Scientist: The target is the sulfur relay protein TusC (DsrF/TusC family) from Succinivibrio: MILIVISTSPLKSGVYIQGIEAALNIAESESESVTVFLDSEFSLSVNEETKGDEHVKRLKQLFLLDIDVYSDRPLCLDNISCLSRKELQKNADKEVVF

The starting nanobody, numbered sequentially along the chain: EVQLVESGGGLVQPGGSLRLSCAASGVTFSTATPGWFRQAPGKGREFVATHRLKGNRWRTNYADSVKGRFTISRDNAGNSVYLQMNSLRAEDTAVYYCLFFERNYGGTGGSYDYWGQGTQVTVSS

Computed backbone of the complex, before any changes:
Amino acid sequence: MILIVISTSPLKSGVYIQGIEAALNIAESESESVTVFLDSEFSLSVNEETKGDEHVKRLKQLFLLDIDVYSDRPLCLDNISCLSRKELQKNADKEVVF
Amino acid sequence: EVQLVESGGGLVQPGGSLRLSCAASGVTFSTATPGWFRQAPGKGREFVATHRLKGNRWRTNYADSVKGRFTISRDNAGNSVYLQMNSLRAEDTAVYYCLFFERNYGGTGGSYDYWGQGTQVTVSS
């Protein structure tokens, strides 16, 4: 399992887009599985005030490819549970941070 | 060129059932991933269900709020996708949208989503 961590603020850069696209590409691979973890400035940017924003729209694409998504904090989105990064790392063969 | 037409919405009592249909034209069903989203008043569009091909196996994913109550299915011969909605609740009231999601392979490829016009589902006593 490859763990993709998305931490950067979508207001400061487009780096989060690279993380989402990497997860989507891995999810279409027959030989790899992927999990996405949201934390820090990125997870803070997902709330009731931003629910219509581009970064939230892009995030929801992960659900279309059956990608498990977790967060360091409760979010206002269905299908995202809280879990620690440390717990996710136990099953990760590789971790990539965006 | 791509057209998606939803149907089957309506007014239903809590605990009731509805079956939504989405007829597609101008899209290649074998390469696109169909899905359902919904939008309640004052909210963004929320994921409901997807039915995708990965390799030679069909896979489904559902929003946590609808698991066990909703079932997505497809008819490749008829270019249609369906959403069977059982045990409906007031919180399921929304406009339901059919979409088709298509990924380009490779690191710089774009994604395309095609949306229908939506069908209203109202759950009220």
């Amino acid at each position: 399992m490859i763990l993709i961590v998305i931490s950067t603020s979508p207001l400061k850069s487009g780096v989060y887009i690279q993380g989402i696209e990497a997860a989507l590409n891995i999810a279409e691979s027959e030989s790899e599985s992927v999990t996405v973890f949201l934390d820090s400035e990125f997870s803070l940017s997902v709330n009731e005030e931003t629910k219509g924003d581009e970064h939230v729209k892009r995030l929801k694409q992960l659900f279309l490819l059956d990608i498990d998504v977790y967060s360091d904090r409760p979010l206002c989105l269905d299908n995202i549970s809280c879990l620690s990064r440390k717990e996710l790392q136990k099953n990760a063969d590789k971790e990539v941070v965006f | 060129e791509v057209q998606l037409v939803e149907s089957g919405g309506g007014l239903v009592q809590p605990g009731g059932s509805l079956r939504l249909s989405c007829a597609a034209s101008g899209v290649t069903f074998s390469t696109a991933t169909p899905g359902w989203f919904r939008q309640a008043p004052g909210k963004g569009r929320e994921f409901v269900a997807t039915h995708r091909l990965k390799g030679n196996r069909w896979r489904t994913n559902y929003a946590d709020s609808v698991k066990g109550r909703f079932t997505i299915s497809r008819d490749n011969a008829g270019n249609s996708v369906y959403l069977q909605m059982n045990s409906l609740r007031a919180e399921d009231t929304a406009v339901y949208y059919c979409l088709f999601f298509e990924r380009n392979y490779g690191g710089t490829g774009g994604s395309y989503d095609y949306w229908g016009q939506g069908t209203q589902v109202t759950v009220s006593s």

Colleague: All structures and binding outcomes here come from computation, not measurement.

Scientist: The first mutant is T33V+L53R. The binder's Thr33, in CDR1, grazes target Leu64, while Leu53, in CDR2, has no lasting contact. Does the pair help, hurt or do nothing?

Colleague: It's predicted to help, and becomes the working design. Val33 brushes target Leu64 and Leu65, and Arg53 makes no consistent contact. Valine may suit those leucines better than polar threonine, but the credit can't be split between the mutations.

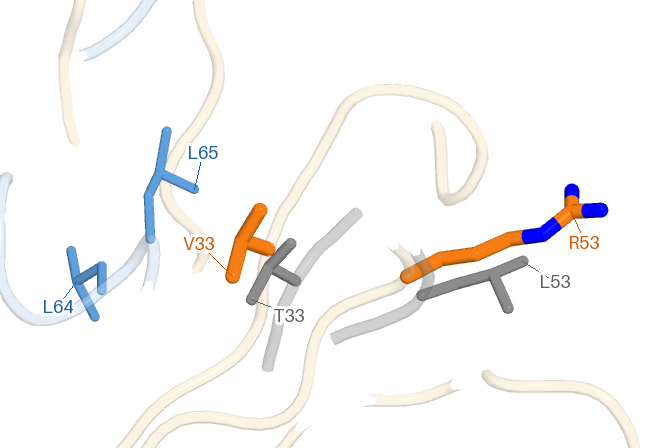
T33V+L53R near target Leu64 and Leu65, with old side chains gray, new ones orange and target residues blue. Here and below, any dashes link polar atoms that lie close in one sampled model; some don't hold up in repeat predictions, and the text doesn't count them.

Scientist: In CDR2, Arg52 rests on target Leu65 and hydrogen-bonds to its backbone. Does R52L raise binding?

Colleague: No, predicted binding falls sharply, and no reliable complex emerges. Leucine can pack but has no polar group, which this position may need.

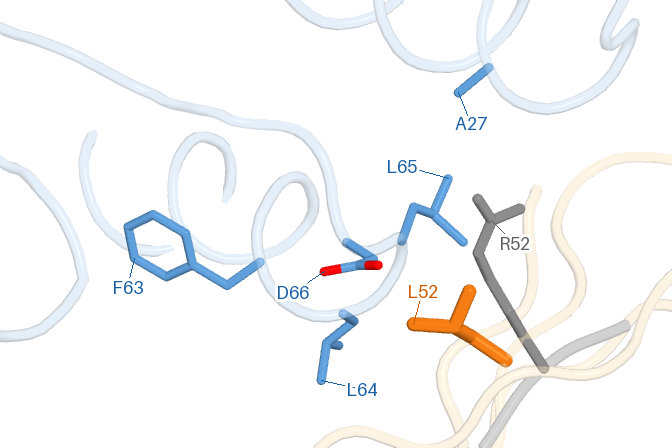
R52L with target Ala27, Leu65 and Asp66.

Scientist: Any benefit from V33I+L99Q? Val33 skims target Leu64 and Leu65, and CDR3's Leu99 lies against Leu64.

Colleague: No predicted benefit or harm, so the working design stays. Ile33 packs against target Leu65, and Gln99 still meets Leu64. Both changes may be tolerated, or their effects may cancel.

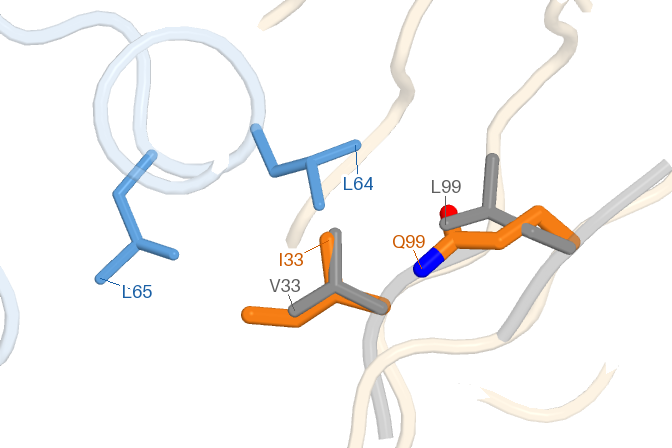
V33I+L99Q beside target Leu64 and Leu65.

Scientist: CDR2's Gly55 hydrogen-bonds through its backbone to target Glu30. What happens with G55E?

Colleague: Predicted binding decreases. Glu55 keeps that bond, and both it and the binder's Lys54 now lean on target Glu30. But two negative charges end up close together, and their repulsion probably outweighs the added packing.

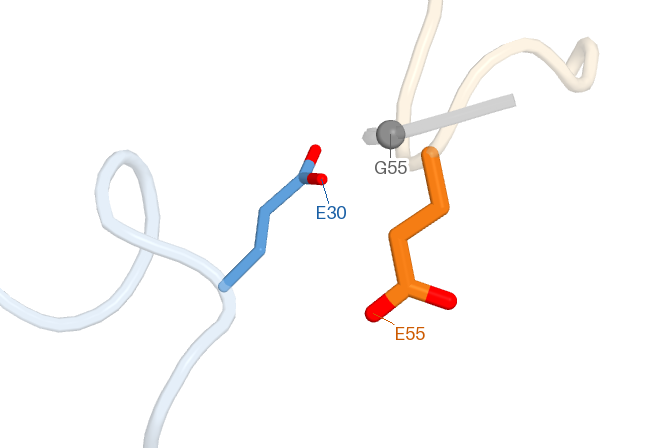
G55E next to target Glu30.

Scientist: What's the expected outcome of R52M, replacing the arginine that packs and hydrogen-bonds at target Leu65?

Colleague: Likely much weaker than the working design, with no dependable docking. Methionine is long and flexible like arginine, so reach alone seems insufficient without a hydrogen-bond donor.

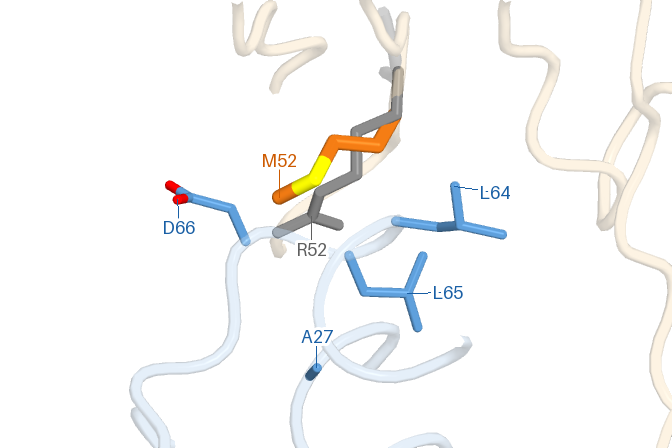
R52M with target Ala27, Leu65 and Asp66.

Scientist: CDR3's Phe101 sits against target Leu24, Gln61 and Leu64. Would F101V be worth keeping?

Colleague: No, modelled binding declines steeply, and the binder's placement becomes uncertain. Valine is hydrophobic too, but probably too small to span that patch as the ring does.

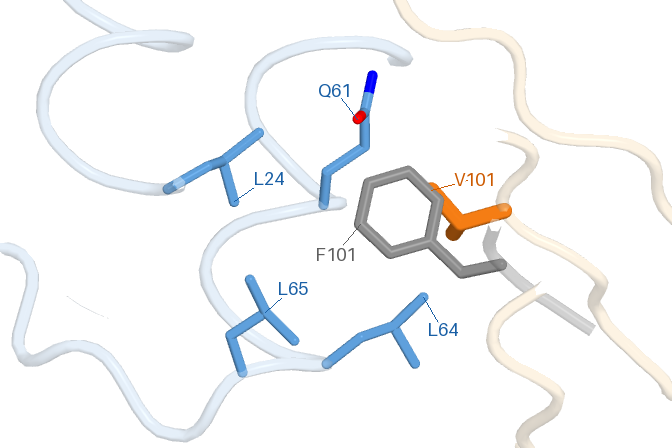
F101V among target Leu24, Gln61 and Leu64.

Scientist: CDR3's Arg103 forms salt bridges with target Glu21 and Glu28, hydrogen-bonds to Asn25, and packs against Leu24 and Glu28. How would you rate R103V?

Colleague: It hurts badly in the prediction, leaving no credible complex. A short, neutral side chain can't pair with the glutamates, which likely removes an anchor.

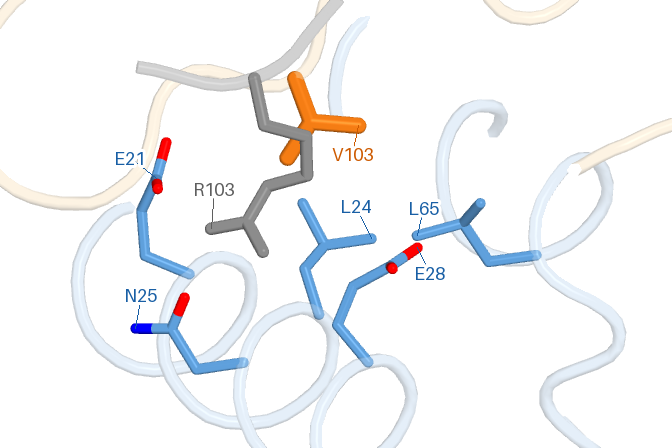
R103V facing target Glu21, Leu24, Asn25 and Glu28.

Scientist: Ser111, also in CDR3, only brushes target Glu21 and Gln61. Does S111P strengthen binding?

Colleague: It's expected to weaken it greatly, and no clear binding mode appears. Such light contacts don't explain that. Perhaps the loop needs a small, polar residue here; proline also restricts the backbone and removes its amide hydrogen.

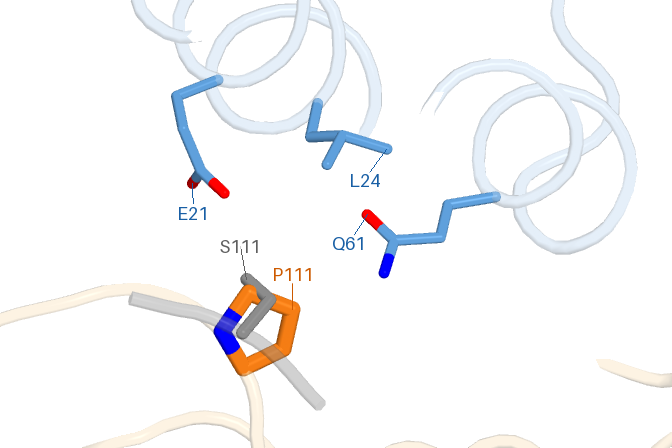
S111P laid onto the earlier design's pose, near target Glu21 and Gln61.

Scientist: Is anything gained from R103I, at the arginine bridging target Glu21 and Glu28?

Colleague: Nothing. It's a serious predicted liability, with no trustworthy arrangement of the pair. Isoleucine offers more hydrocarbon than valine for target Leu24, but that apparently can't replace the charge and hydrogen bonding.

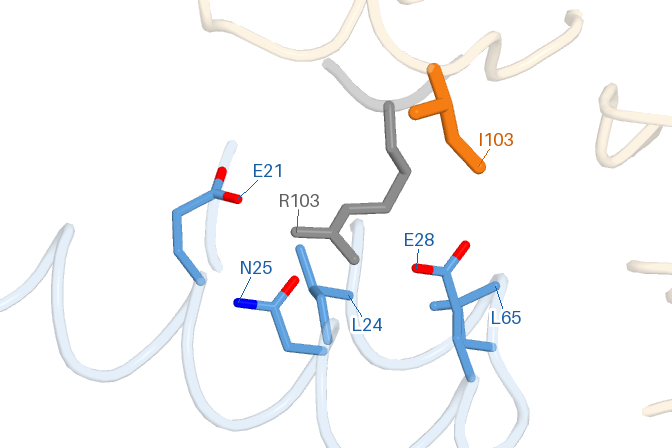
R103I laid onto the earlier design's pose, with target Glu21, Leu24, Asn25 and Glu28.

Scientist: CDR2's Thr50 touches target Leu64 and hydrogen-bonds to its backbone. Suppose T50L goes in. What happens to binding?

Colleague: Computed binding drops a long way, and the docking is unresolved. Leucine lacks the hydroxyl and adds bulk, so it may both lose the bond and crowd the site.

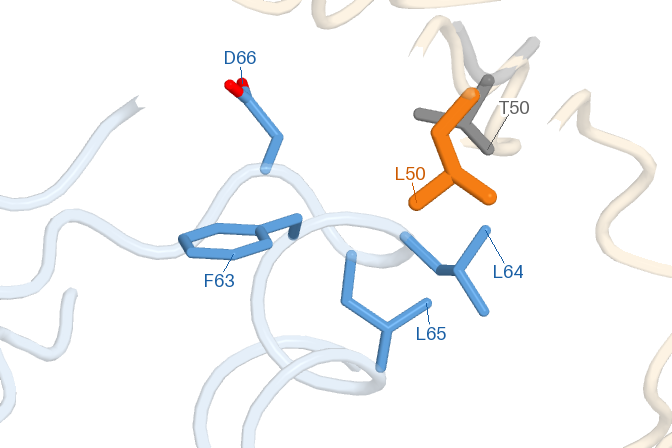
T50L laid onto the earlier design's pose, beside target Phe63 and Leu64.

Scientist: How should S111Y compare with the working design, given the serine's faint contact with target Glu21 and Gln61?

Colleague: Likely severely impaired, without a convincing complex. Tyrosine keeps a hydroxyl, but on a large ring that may not fit here.

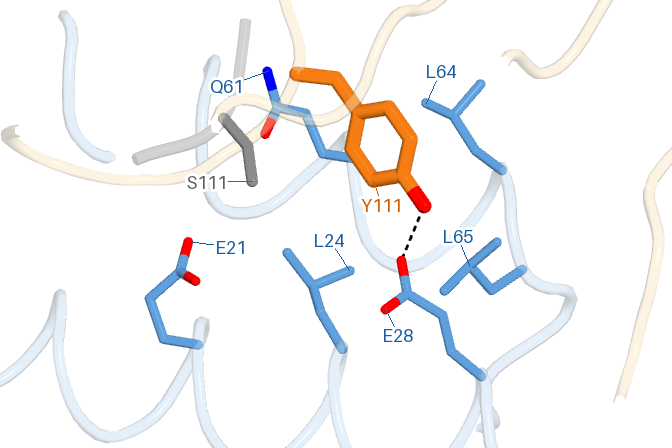
S111Y with target Glu21, Leu24 and Gln61.

Scientist: Would F101L+S111T be worth adopting? Phe101 covers target Leu24, Gln61 and Leu64, and Ser111 grazes Glu21 and Gln61.

Colleague: No, predicted binding falls heavily, with no settled placement. Both swaps look conservative, but leucine gives up the flat ring and threonine adds a branch. Either or both could be responsible.

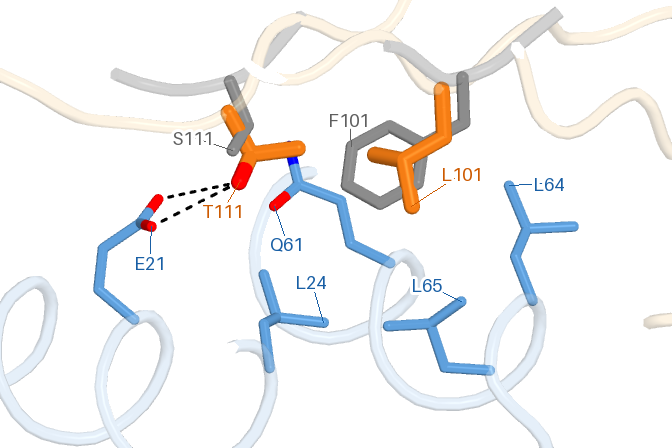
F101L+S111T near target Glu21, Leu24, Gln61 and Leu64.

Scientist: CDR3's Asp113 makes only glancing contact with target Gln61. Is D113S helpful, harmful or neutral?

Colleague: Helpful, by prediction, and it joins the working design. Ser113 merely skims target Leu64, and the gains lie elsewhere. The binder's Arg52 forms a salt bridge with target Asp66, while the backbones of Gly109 and Ser111 hydrogen-bond to target Arg58 and Glu21, respectively. Removing a negative charge may let the loop settle closer to this glutamate-rich surface.

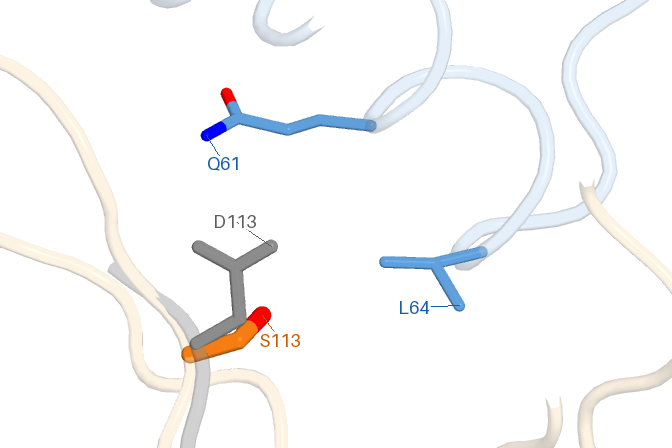
D113S near target Gln61 and Leu64.

Scientist: With Ser113 in place, does R103I raise binding? Arg103 still pairs with target Glu21 and Glu28.

Colleague: It doesn't. Modelled binding is again far lower, with no reliable fit. The new loop contacts apparently can't make up for losing the arginine.

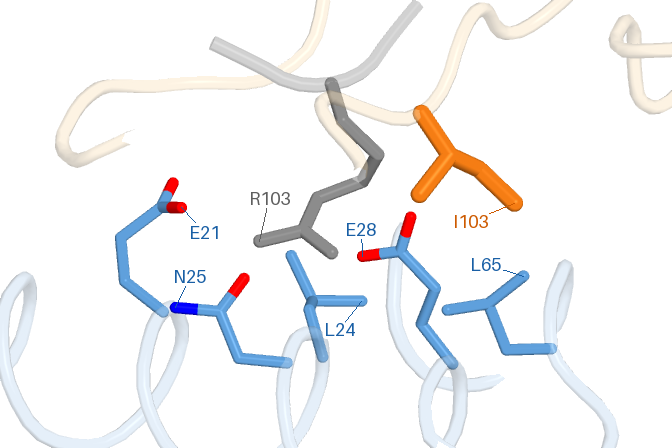
R103I opposite target Glu21, Leu24, Asn25 and Glu28.

Scientist: Any benefit from R52Y? Arg52 now hydrogen-bonds to the backbones of target Ala27 and Leu65, packs on Leu65 and forms a salt bridge with Asp66.

Colleague: Yes, a predicted benefit, and this mutant becomes the working design. Tyr52 lies against target Leu65 and Asp66 and hydrogen-bonds to Asp66. Nearby, the binder's Lys54 and Gly55 gain hydrogen bonds to the backbones of target Glu32 and Glu28, respectively. Its Asn61 switches from target Phe63's backbone to Asp66, and its Phe101 loses contact with Leu65.

So positive charge seems dispensable here. Tyrosine, like arginine, combines packing with a hydrogen-bond donor, which may explain why it fares better than leucine or methionine, though those mutants lack D113S.

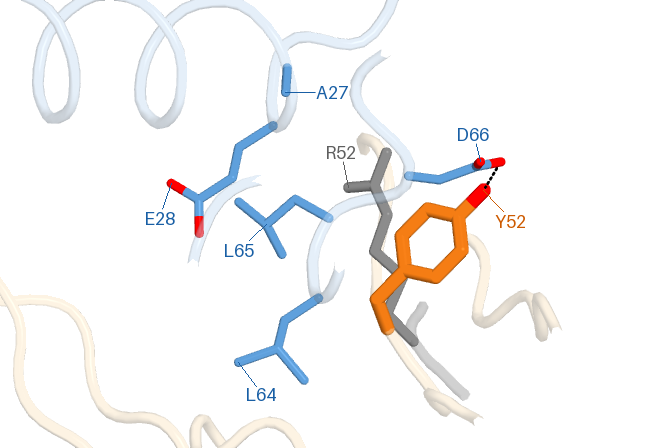
R52Y with target Ala27, Glu28, Leu65 and Asp66.

Scientist: CDR1's Gly35 just reaches target Leu64. What does G35V do to binding?

Colleague: Predicted binding decreases drastically, and the complex is poorly defined. The faint contact doesn't account for that. There may be no room for valine, either against the target or within the nanobody.

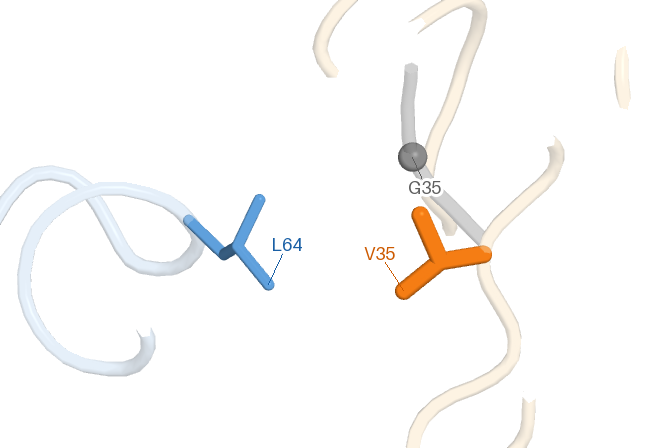
G35V near target Leu64.

Scientist: What should we expect from R103G+G110F? Arg103 holds target Glu21, Asn25 and Glu28, and CDR3's Gly110 lightly touches Ile17, Glu21 and Arg58.

Colleague: Binding is likely far poorer, with no believable docking. Losing the arginine could be enough, judging by its other replacements, so this says little about Phe110 alone.

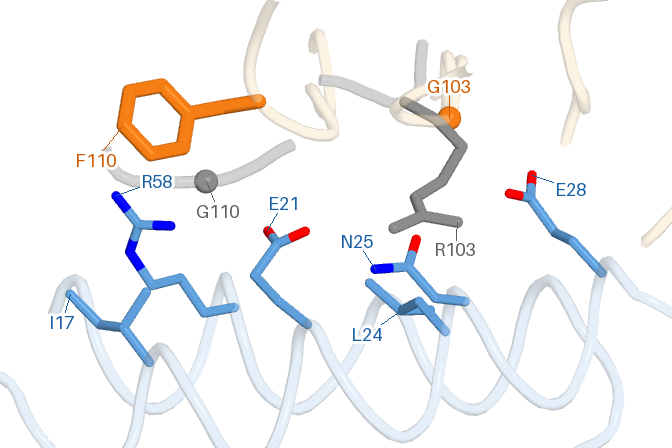
R103G+G110F with target Ile17, Glu21, Asn25, Glu28 and Arg58.

Scientist: Would T50I be worth keeping? Thr50 still packs on target Leu64 and bonds to its backbone.

Colleague: No, expected binding declines sharply, and the binder finds no definite position. Isoleucine preserves threonine's branching but, like leucine, is larger and has no hydroxyl. That suggests small size, the hydrogen bond or both matter.

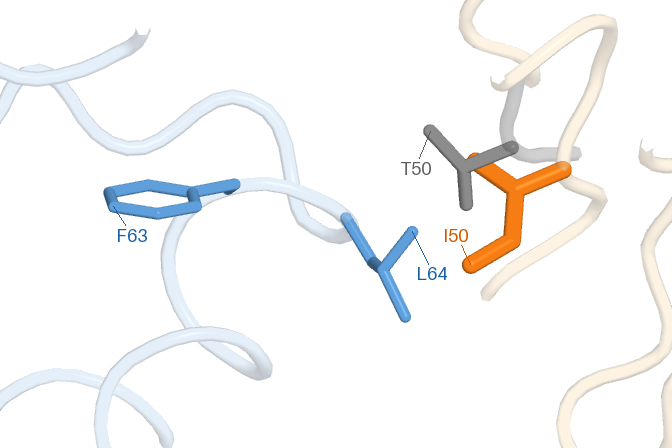
T50I beside target Phe63 and Leu64.

Scientist: Which design is best overall?

Colleague: The one carrying T33V+R52Y+L53R+D113S. It's predicted to bind far better than the start, with a confidently modelled interface: EVQLVESGGGLVQPGGSLRLSCAASGVTFSTAVPGWFRQAPGKGREFVATHYRKGNRWRTNYADSVKGRFTISRDNAGNSVYLQMNSLRAEDTAVYYCLFFERNYGGTGGSYSYWGQGTQVTVSS

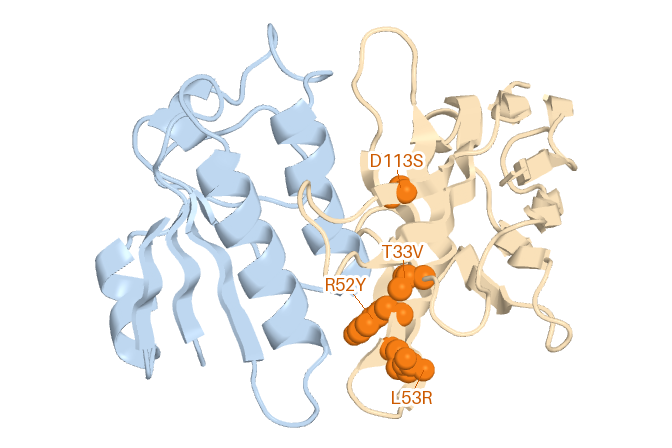
The whole final complex, with the target pale blue, the binder pale orange and side chains that differ from the start as orange spheres.

Scientist: What does this target want from a binder?

Colleague: The predictions favor hydrophobic cover around target Leu64 and Leu65, with polar partners alongside. On the binder, that means the ring of Phe101 across target Leu24, Gln61 and Leu64, and the small, hydroxyl-bearing Thr50 at Leu64's backbone. Framework Phe37 and Phe47 also pack there, though neither is varied.

They favor the long, positive Arg103 between target Glu21 and Glu28. At binder position 52 they favor a side chain that both packs and donates a hydrogen bond, with tyrosine ahead of arginine. Serine beats aspartate at 113, and Gly35 and Ser111 are best left small, even where their contacts look minor.

The changes they disfavor are an acidic residue facing target Glu30, purely hydrophobic replacements at binder positions 50, 52 and 103, and shrinking Phe101.